# An antibody Fv against a Nostoc PAS domain-containing protein

The starting design is an antibody Fv set against a PAS domain-containing protein from Nostoc. All structures and outcomes here are computed, and none has been confirmed by experiment.

Target: MVNVQARLREEYKRYQDLFEFIPNAYLVSDIQGKIQSANRASATLFNLQQRFLVNKPLVCFIAVEERQTFRCQLNQMHRSECDYMQEWILRIQPRDCEPFEAAITVAPIRDVKGNLTGLRWMVRDIHHV

Starting design: VH: QVQLQESGPGLVAPSQSLSITCTVSGFSLTEYYVNWVRQPPGKGLEWLGMISYDGSTSYNSALKSRLSISKDNSKSQVFLKMNSLHTDDTARYYCARQRRQFLLYWGQGTTLTVSS VL: DIVLTQSPASLSASVGETVTITCRASGNIDYFLAWYQQKQGKSPQLLVYSADKLKDGVPSRFSGSGSGTQYSLKINSLQPEDFGSYYCQHYEDGIATFGGGTKLEIK

The two are predicted to dock like this:
């Protein structure tokens, strides 16, 4: 006989471990790009501890010269009715480290009614290869 | 290939000033941070400071009043200046190129002796 | 500012032994820790970054671990080339800090 509560706790733990320890930076934000959660790889990539990433606008880690591009692309995301995953190439500015070019994968999060409620982000350093 | 080479006066008297030059090749100073680290004989590593790609600096708080780091991007040179030298400043001085949170490429270091 | 306390300051061991060096931070540094090896008369060399990631070319007998304020470097099956000094390092807010070092000597 299976204990449903114990199994659910084990599944949540497994998903938490996957999110935390996958090698690419992975973040969840609100619709404006304010970070709600970030994994360990995100902290390393942006050179800021995870607890200090939460509640920061993701645009703070975009190079100054590309922030308007980032905002424009984010606004287009708000207008889209499609659930397309998009990839953006932008220059990232980590804290107290050199900037680098990154591939940013972004996908919408929608409620059961289809309303945009947040965004998922994956960030990869192109030069790492 | 990335290279860094330190050069300095070797021997300096107490109370005088030091200037050490780090000459770099294989990368642009407009793209990377460079750090200064020293090591007294038989002792551990001590971080002194760094200069950013954009010229901003930070320093070891205990030494900040005596340190100045600057660079000349066109000459591929970074400069460490230290005033009011003490015999305790005798050490091997390194420059290193930063990658993210760590110092990946190091010069071989140059020895400074502060002696009367 | 973060202070890193390494222990032990020196350690004697034989070839083939396993040793562990520790680094304690004065505050939570949350994996922002690197380990360096320095052989006599040479510049330091990066071994481990982000607490537990090996730099390319570093033998797998080296491993880093830890979280929060407590970190370790483990060297399995010591080889003659592993003797030297080891330093932990933290970088945050434009400030780097080194531990006091651990000298690993042949017994």
């Amino acid at each position: 006989m299976v204990n449903v509560q114990a199994r659910l706790r084990e599944e949540y733990k497994r998903y938490q471990d996957l999110f935390e320890f996958i090698p690419n930076a992975y973040l969840v934000s609100d619709i404006q790009g304010k970070i709600q959660s970030a994994n360990r790889a995100s902290a390393t990539l942006f050179n800021l501890q995870q607890r200090f990433l939460v509640n920061k606008p993701l645009v703070c880690f975009i190079a100054v010269e590309e922030r308007q591009t980032f905002r424009c692309q984010l606004n287009q995301m708000h207008r889209s009715e499609c659930d397309y995953m998009q990839e953006w190439i932008l220059r990232i500015q980590p804290r107290d480290c050199e900037p680098f070019e990154a591939a940013i994968t972004v996908a919408p999060i929608r409620d059961v009614k289809g309303n945009l409620t947040g965004l998922r982000w994956m960030v990869r350093d192109i030069h790492h290869v | 290939q990335v290279q860094l080479q330190e050069s300095g006066p070797g021997l300096v008297a107490p109370s005088q000033s030091l200037s050490i030059t780090c000459t770099v090749s294989g990368f642009s100073l407009t793209e990377y941070y460079v750090n200064w680290v020293r090591q007294p004989p038989g002792k551990g590593l001590e971080w002194l400071g760094m200069i950013s790609y954009d010229g901003s600096t930070s320093y070891n708080s205990a030494l900040k009043s005596r340190l100045s780091i600057s660079k000349d991007n066109s000459k591929s040179q970074v400069f460490l200046k230290m005033n009011s030298l003490h015999t305790d400043d005798t050490a091997r001085y390194y420059c290193a190129r930063q990658r993210r949170q760590f110092l990946l490429y190091w010069g071989q270091g140059t020895t400074l002796t502060v002696s009367s | 500012d973060i202070v890193l306390t390494q222990s032990p300051a020196s350690l004697s061991a034989s070839v083939g032994e396993t040793v562990t060096i520790t680094c304690r931070a004065s505050g939570n540094i949350d994996y922002f820790l690197a380990w360096y090896q320095q052989k006599q008369g040479k510049s330091p060399q990066l071994l481990v970054y982000s607490a537990d990631k090996l730099k390319d070319g570093v033998p797998s007998r080296f491993s880093g671990s830890g979280s929060g304020t407590q970190y370790s470097l483990k060297i399995n099956s010591l080889q003659p080339e592993d003797f030297g000094s080891y330093y932990c390092q933290h970088y945050e807010d434009g400030i780097a800090t080194f531990g006091g070092g651990t000298k690993l000597e042949i017994k």

Numbering is sequential along each chain; binder residues are marked VH or VL, and all others are the target's. VH lies along the target's D96–P99 loop, with CDR-H3 reaching F100, D125, T44 and N47. VL covers the helix bearing R40, A43 and T44 and the following loop through Q49, while its CDR-L3 meets D96.

## VL N28->D

VL N28, in CDR-L1, hydrogen-bonds to target Q49 through its backbone. With aspartate here, predicted affinity is essentially unchanged, and the starting design remains the running best. The bond survives, as suits a contact that needs no particular side chain.

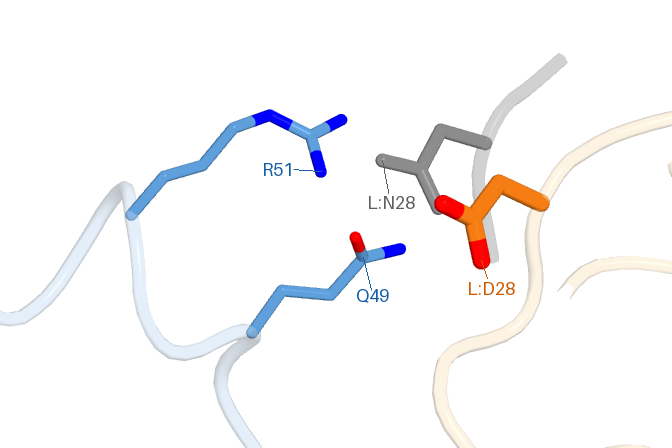
VL N28->D near target Q49 and R51, with the old side chain gray, the new one orange and target residues blue. In every panel, a dashed line is a polar contact in that particular model; only those that persist from model to model count as bonds in the text.

## VH R100->S

VH R100, in CDR-H3, packs against target F100 and forms a salt bridge with D125. Predicted affinity falls sharply with serine, and arginine stays. The mutant has no reliable modelled pose, so one can only infer that arginine's reach and charge help anchor the complex.

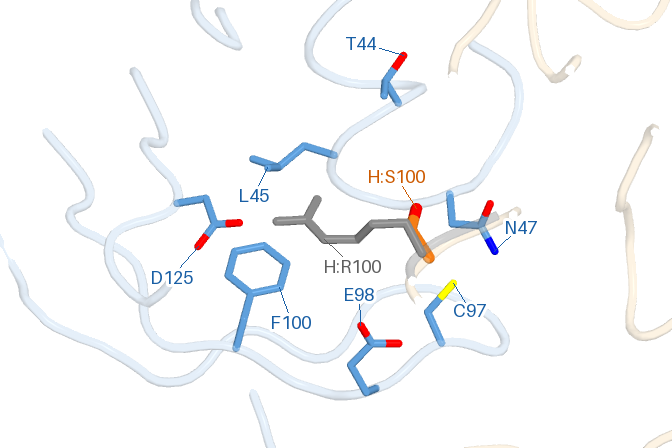
VH R100->S with target T44, E98, F100 and D125.

## VL G94->R

VL G94, in CDR-L3, only grazes target D96. The replacement raises predicted affinity, making this mutant the running best. Arginine lies against D96, plausibly adding surface and positive charge beside an acid, although no salt bridge appears. Elsewhere, VL Y49 and VL D56 gain contact with target V129.

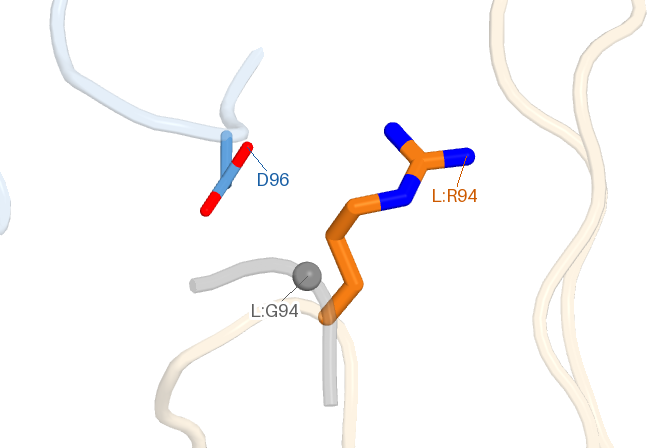
VL G94->R beside target D96.

## VH R99->M + VL Y91->K

VH R99, in CDR-H3, pairs with target D125 and bonds to the H127 backbone; VL Y91, in CDR-L3, bonds to the D96 backbone. Predicted affinity falls, and neither replacement is kept. Methionine rests on V129, lysine finds no steady partner, and VH Q101 loses its hydrogen bonds to T44 and N47. Either replacement could be responsible.

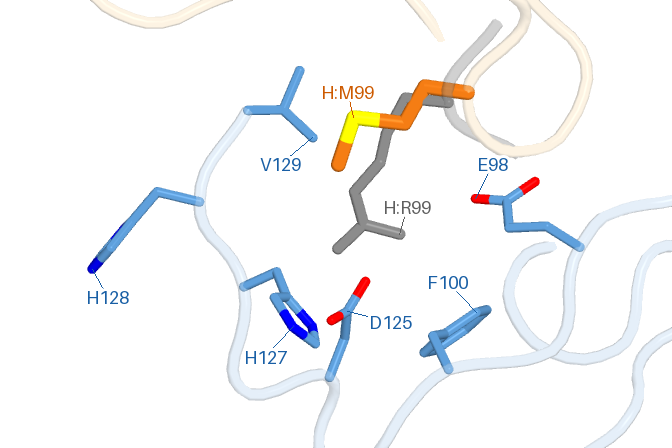
VH R99->M with target D125, H127 and V129.

## VL F32->I

VL F32, in CDR-L1, spreads across target A43, T44, N47, L48 and Q49. With isoleucine, predicted affinity rises, and the mutant becomes the running best. The smaller side chain touches just T44 and N47, while VL Y91 regains packing against D96. A compact group may let neighboring loops settle better at the helix end.

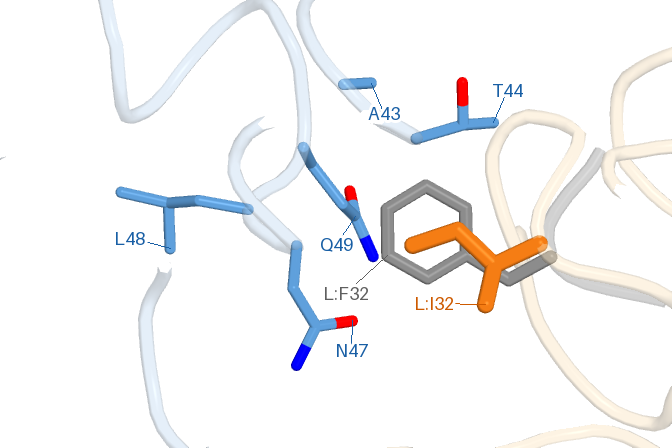
VL F32->I with target A43, T44, N47, L48 and Q49.

## VH Y33->R

VH Y33, in CDR-H1, lies on target D96 and C97 and bonds to the D96 backbone. A large fall in predicted affinity follows, so tyrosine stays. Arginine preserves the D96 contacts but leaves C97, and VH Y53 shifts from P99 toward C97. A flat ring probably fits this loop better than a flexible cation, despite the nearby acids.

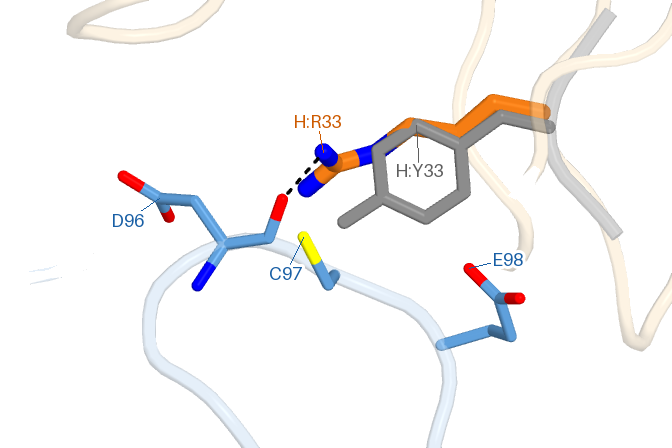
VH Y33->R against target D96, C97 and E98.

## VH R100->F

Besides its contacts with target F100 and D125, VH R100 now bonds to E98 through its backbone. Phenylalanine lowers predicted affinity steeply and is not retained. It keeps the backbone bond and touches F100 and D125, but cannot form the salt bridge. Bulk alone apparently does not substitute for charge.

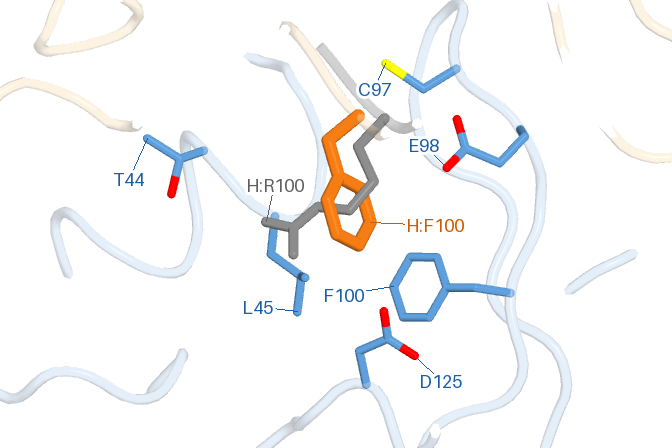
VH R100->F with target E98, F100 and D125.

## VH R100->G

This replacement removes the VH side chain that meets target F100 and D125. Predicted affinity falls, and the running best stands. Only the backbone bond to E98 remains, again suggesting that arginine's side chain matters. The contacts do not explain why glycine costs less than serine or phenylalanine.

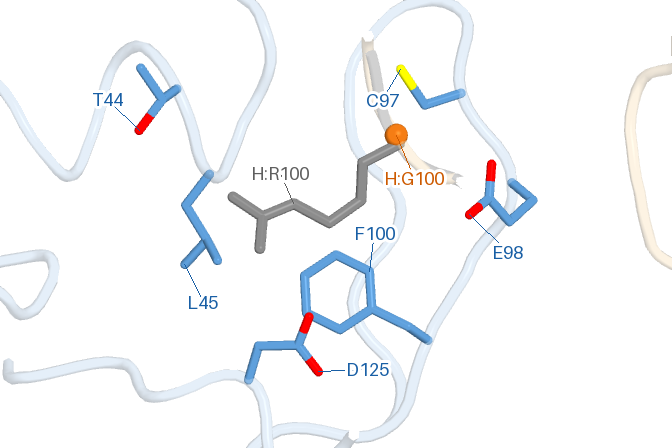
VH R100->G with target E98, F100 and D125.

## VH Y32->F + VL D52->N

VH Y32, in CDR-H1, rests on target E98, and VL D52, in CDR-L2, forms a salt bridge with R40. Predicted affinity holds about level, and the pair is not adopted. Phenylalanine still covers E98, whereas asparagine lets go of R40. Neither hydroxyl nor salt bridge seems essential, though opposing effects could cancel.

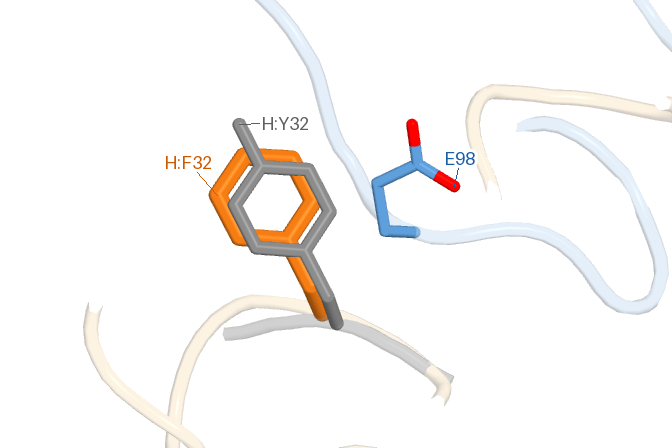
VH Y32->F beside target E98.

## VL D56->L

VL D56, by CDR-L2, touches target V129 and shares a backbone-to-backbone hydrogen bond with it. Leucine makes little difference to predicted affinity, so aspartate stays. The bond persists, but the more hydrophobic side chain does not pack against the valine, suggesting a mainly backbone role.

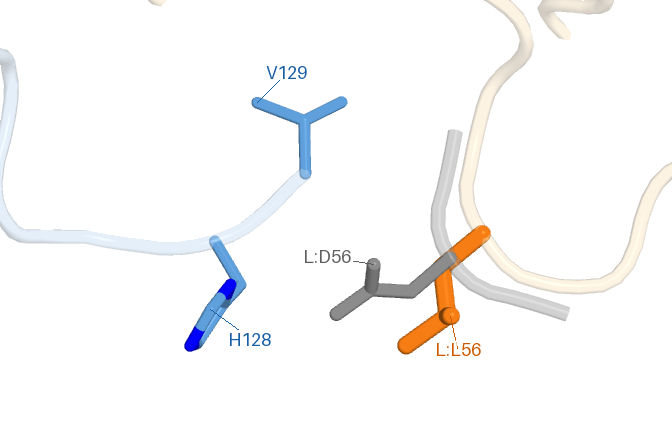
VL D56->L near target H128 and V129.

## VH E31->D

VH E31, in CDR-H1, makes only glancing contact with target E98. Predicted affinity hardly moves, leaving the running best in place. The shorter acid is just as peripheral, which probably explains the indifference.

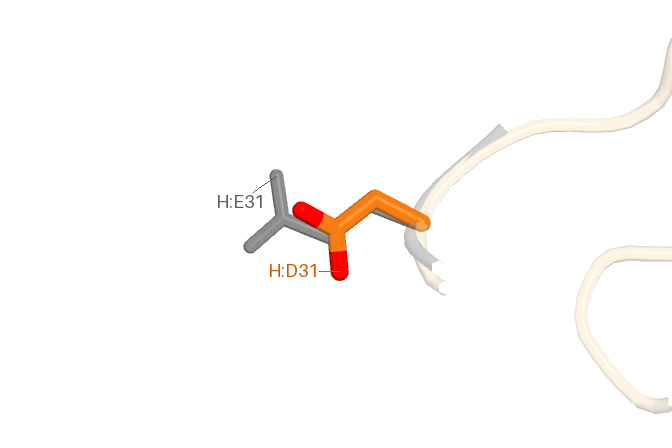
VH E31->D, with no target residue close enough to be drawn.

## VH Y53->N

VH Y53, in CDR-H2, covers target E98 and P99. The mutant has about the same predicted affinity and is not carried forward. Asparagine merely brushes P99, but VH Y33 picks up packing on E98, perhaps compensating for the missing ring.

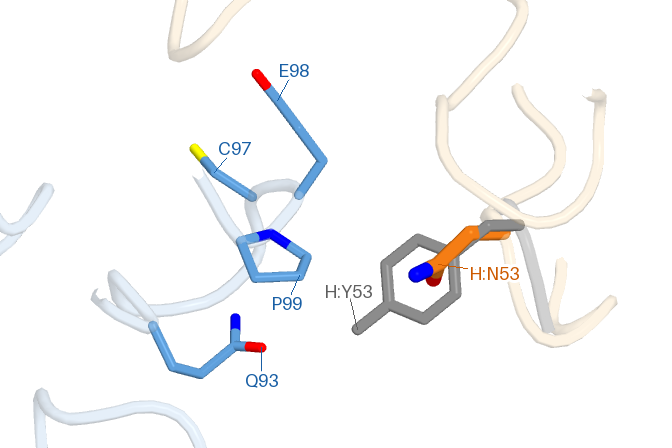
VH Y53->N with target Q93, C97, E98 and P99.

## VL Y31->D + VL K55->Q

VL Y31, in CDR-L1, lies against target R40, and VL K55, in CDR-L2, against V129. Together the replacements lower predicted affinity, and both are dropped. Aspartate gains a salt bridge with R40, but glutamine leaves V129, and CDR-L1 loses hydrogen bonds to Q49 and Q50. The new ion pair apparently cannot offset these losses, though the replacements' separate effects are unknown.

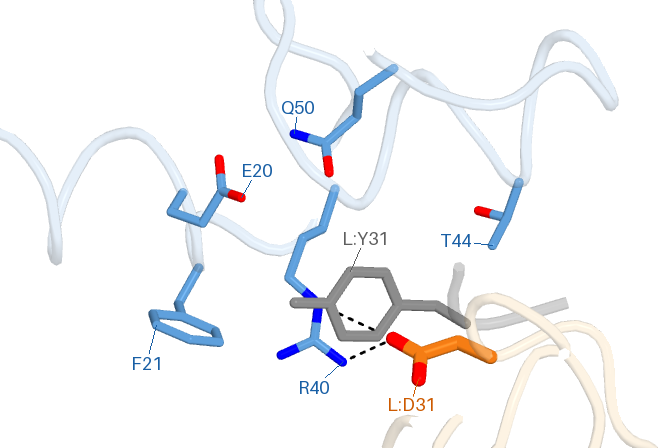
VL Y31->D with target E20, F21, R40, T44 and Q50.

## VH R99->Y + VL A96->V

VH R99 now forms salt bridges with target E98 and D125, while VL A96, in CDR-L3, has no steady target contact. Predicted affinity rises, and the pair enters the running best. Tyrosine gives up the bridges and packs against V129, which VH F102 and VL K55 cease to touch. Valine remains off the target. This mutant alone cannot apportion the gain.

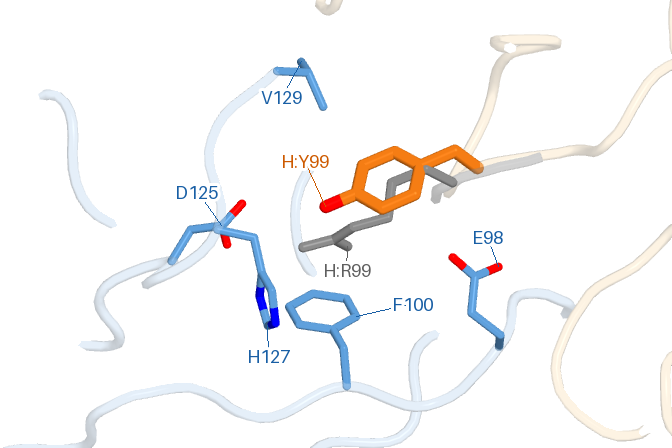
VH R99->Y with target E98, D125, H127 and V129.

## VL I32->H

In the running best, VL I32 packs against target N47. Histidine brings a fall in predicted affinity, so isoleucine stays. The ring touches A43, T44 and N47 and bonds to the A43 backbone, but VL S50 loses its bond to R40 and VL Y91 leaves N47. Like phenylalanine, it makes broader contact yet fares worse, suggesting that rings crowd this site.

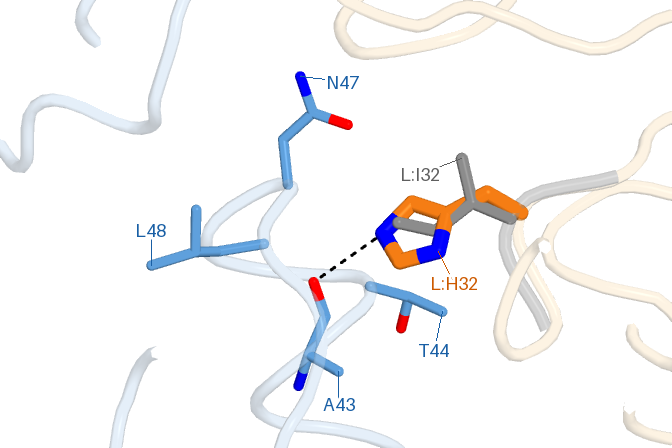
VL I32->H with target A43, T44, N47 and L48.

## VH Y99->R

VH Y99 rests on target V129; this replacement restores arginine while keeping VL V96. Predicted affinity falls, and tyrosine is retained. The D125 salt bridge returns, but VL I32 loses N47 and VL S50 loses R40. This comparison isolates a benefit from tyrosine, perhaps because its ring suits V129 while VH R100 already satisfies D125. Methionine also reached V129, but its accompanying replacement obscures the comparison.

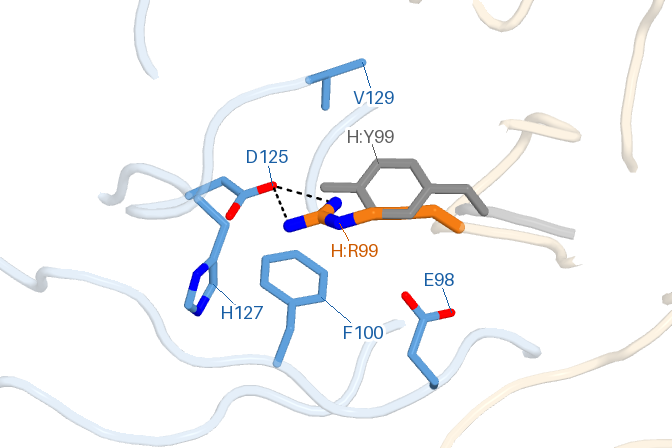
VH Y99->R with target E98, D125, H127 and V129.

## VL L54->P + VL D93->A

VL L54, in CDR-L2, scarcely touches target V129, and VL D93, in CDR-L3, sits near the like-charged D96. The mutant's predicted affinity falls, and the running best is unchanged. Both new residues make only marginal contact, which does not explain the loss. Proline might strain its loop and mask any relief of repulsion.

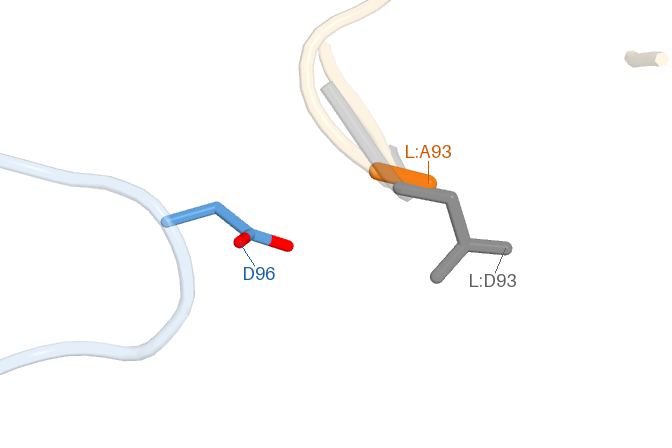
VL D93->A beside target D96.

## The final design

The best design overall carries VH R99->Y + VL F32->I + VL G94->R + VL A96->V. Its predicted affinity is far above the starting design's, and its interface is modelled with confidence.

Final design: VH: QVQLQESGPGLVAPSQSLSITCTVSGFSLTEYYVNWVRQPPGKGLEWLGMISYDGSTSYNSALKSRLSISKDNSKSQVFLKMNSLHTDDTARYYCARQYRQFLLYWGQGTTLTVSS VL: DIVLTQSPASLSASVGETVTITCRASGNIDYILAWYQQKQGKSPQLLVYSADKLKDGVPSRFSGSGSGTQYSLKINSLQPEDFGSYYCQHYEDRIVTFGGGTKLEIK

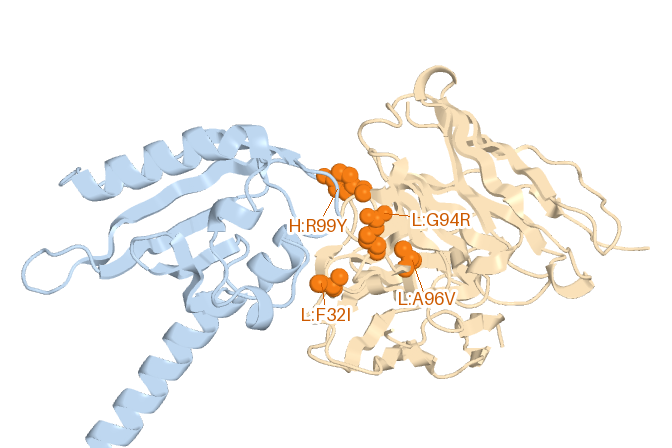
The final complex, with the target pale blue, the binder pale orange and side chains that differ from the start as orange spheres.

## What the target wants from a binder

The predictions most strongly favor arginine at VH 100, spanning target F100 and D125, and tyrosine at VH 33, lying on D96 and C97. They also favor tyrosine over arginine at VH 99 beside V129, compact isoleucine at VL 32 beside N47, and arginine over glycine at VL 94 beside D96. Valine at VL 96 has no demonstrated benefit of its own.

The tyrosines at VL 31 and VL 91, facing R40 and D96, are prudent to keep, although each was replaced only as part of a pair. VL 28, VL 56, VH 31 and VH 53 tolerate the replacements tried.

The predictions argue against removing the charge at VH 100, putting a ring at VL 32, or trading an aromatic residue for a charged one merely because an opposite charge lies nearby. On this surface, extra contacts and salt bridges do not reliably raise predicted affinity; each side chain must also fit with its neighbors.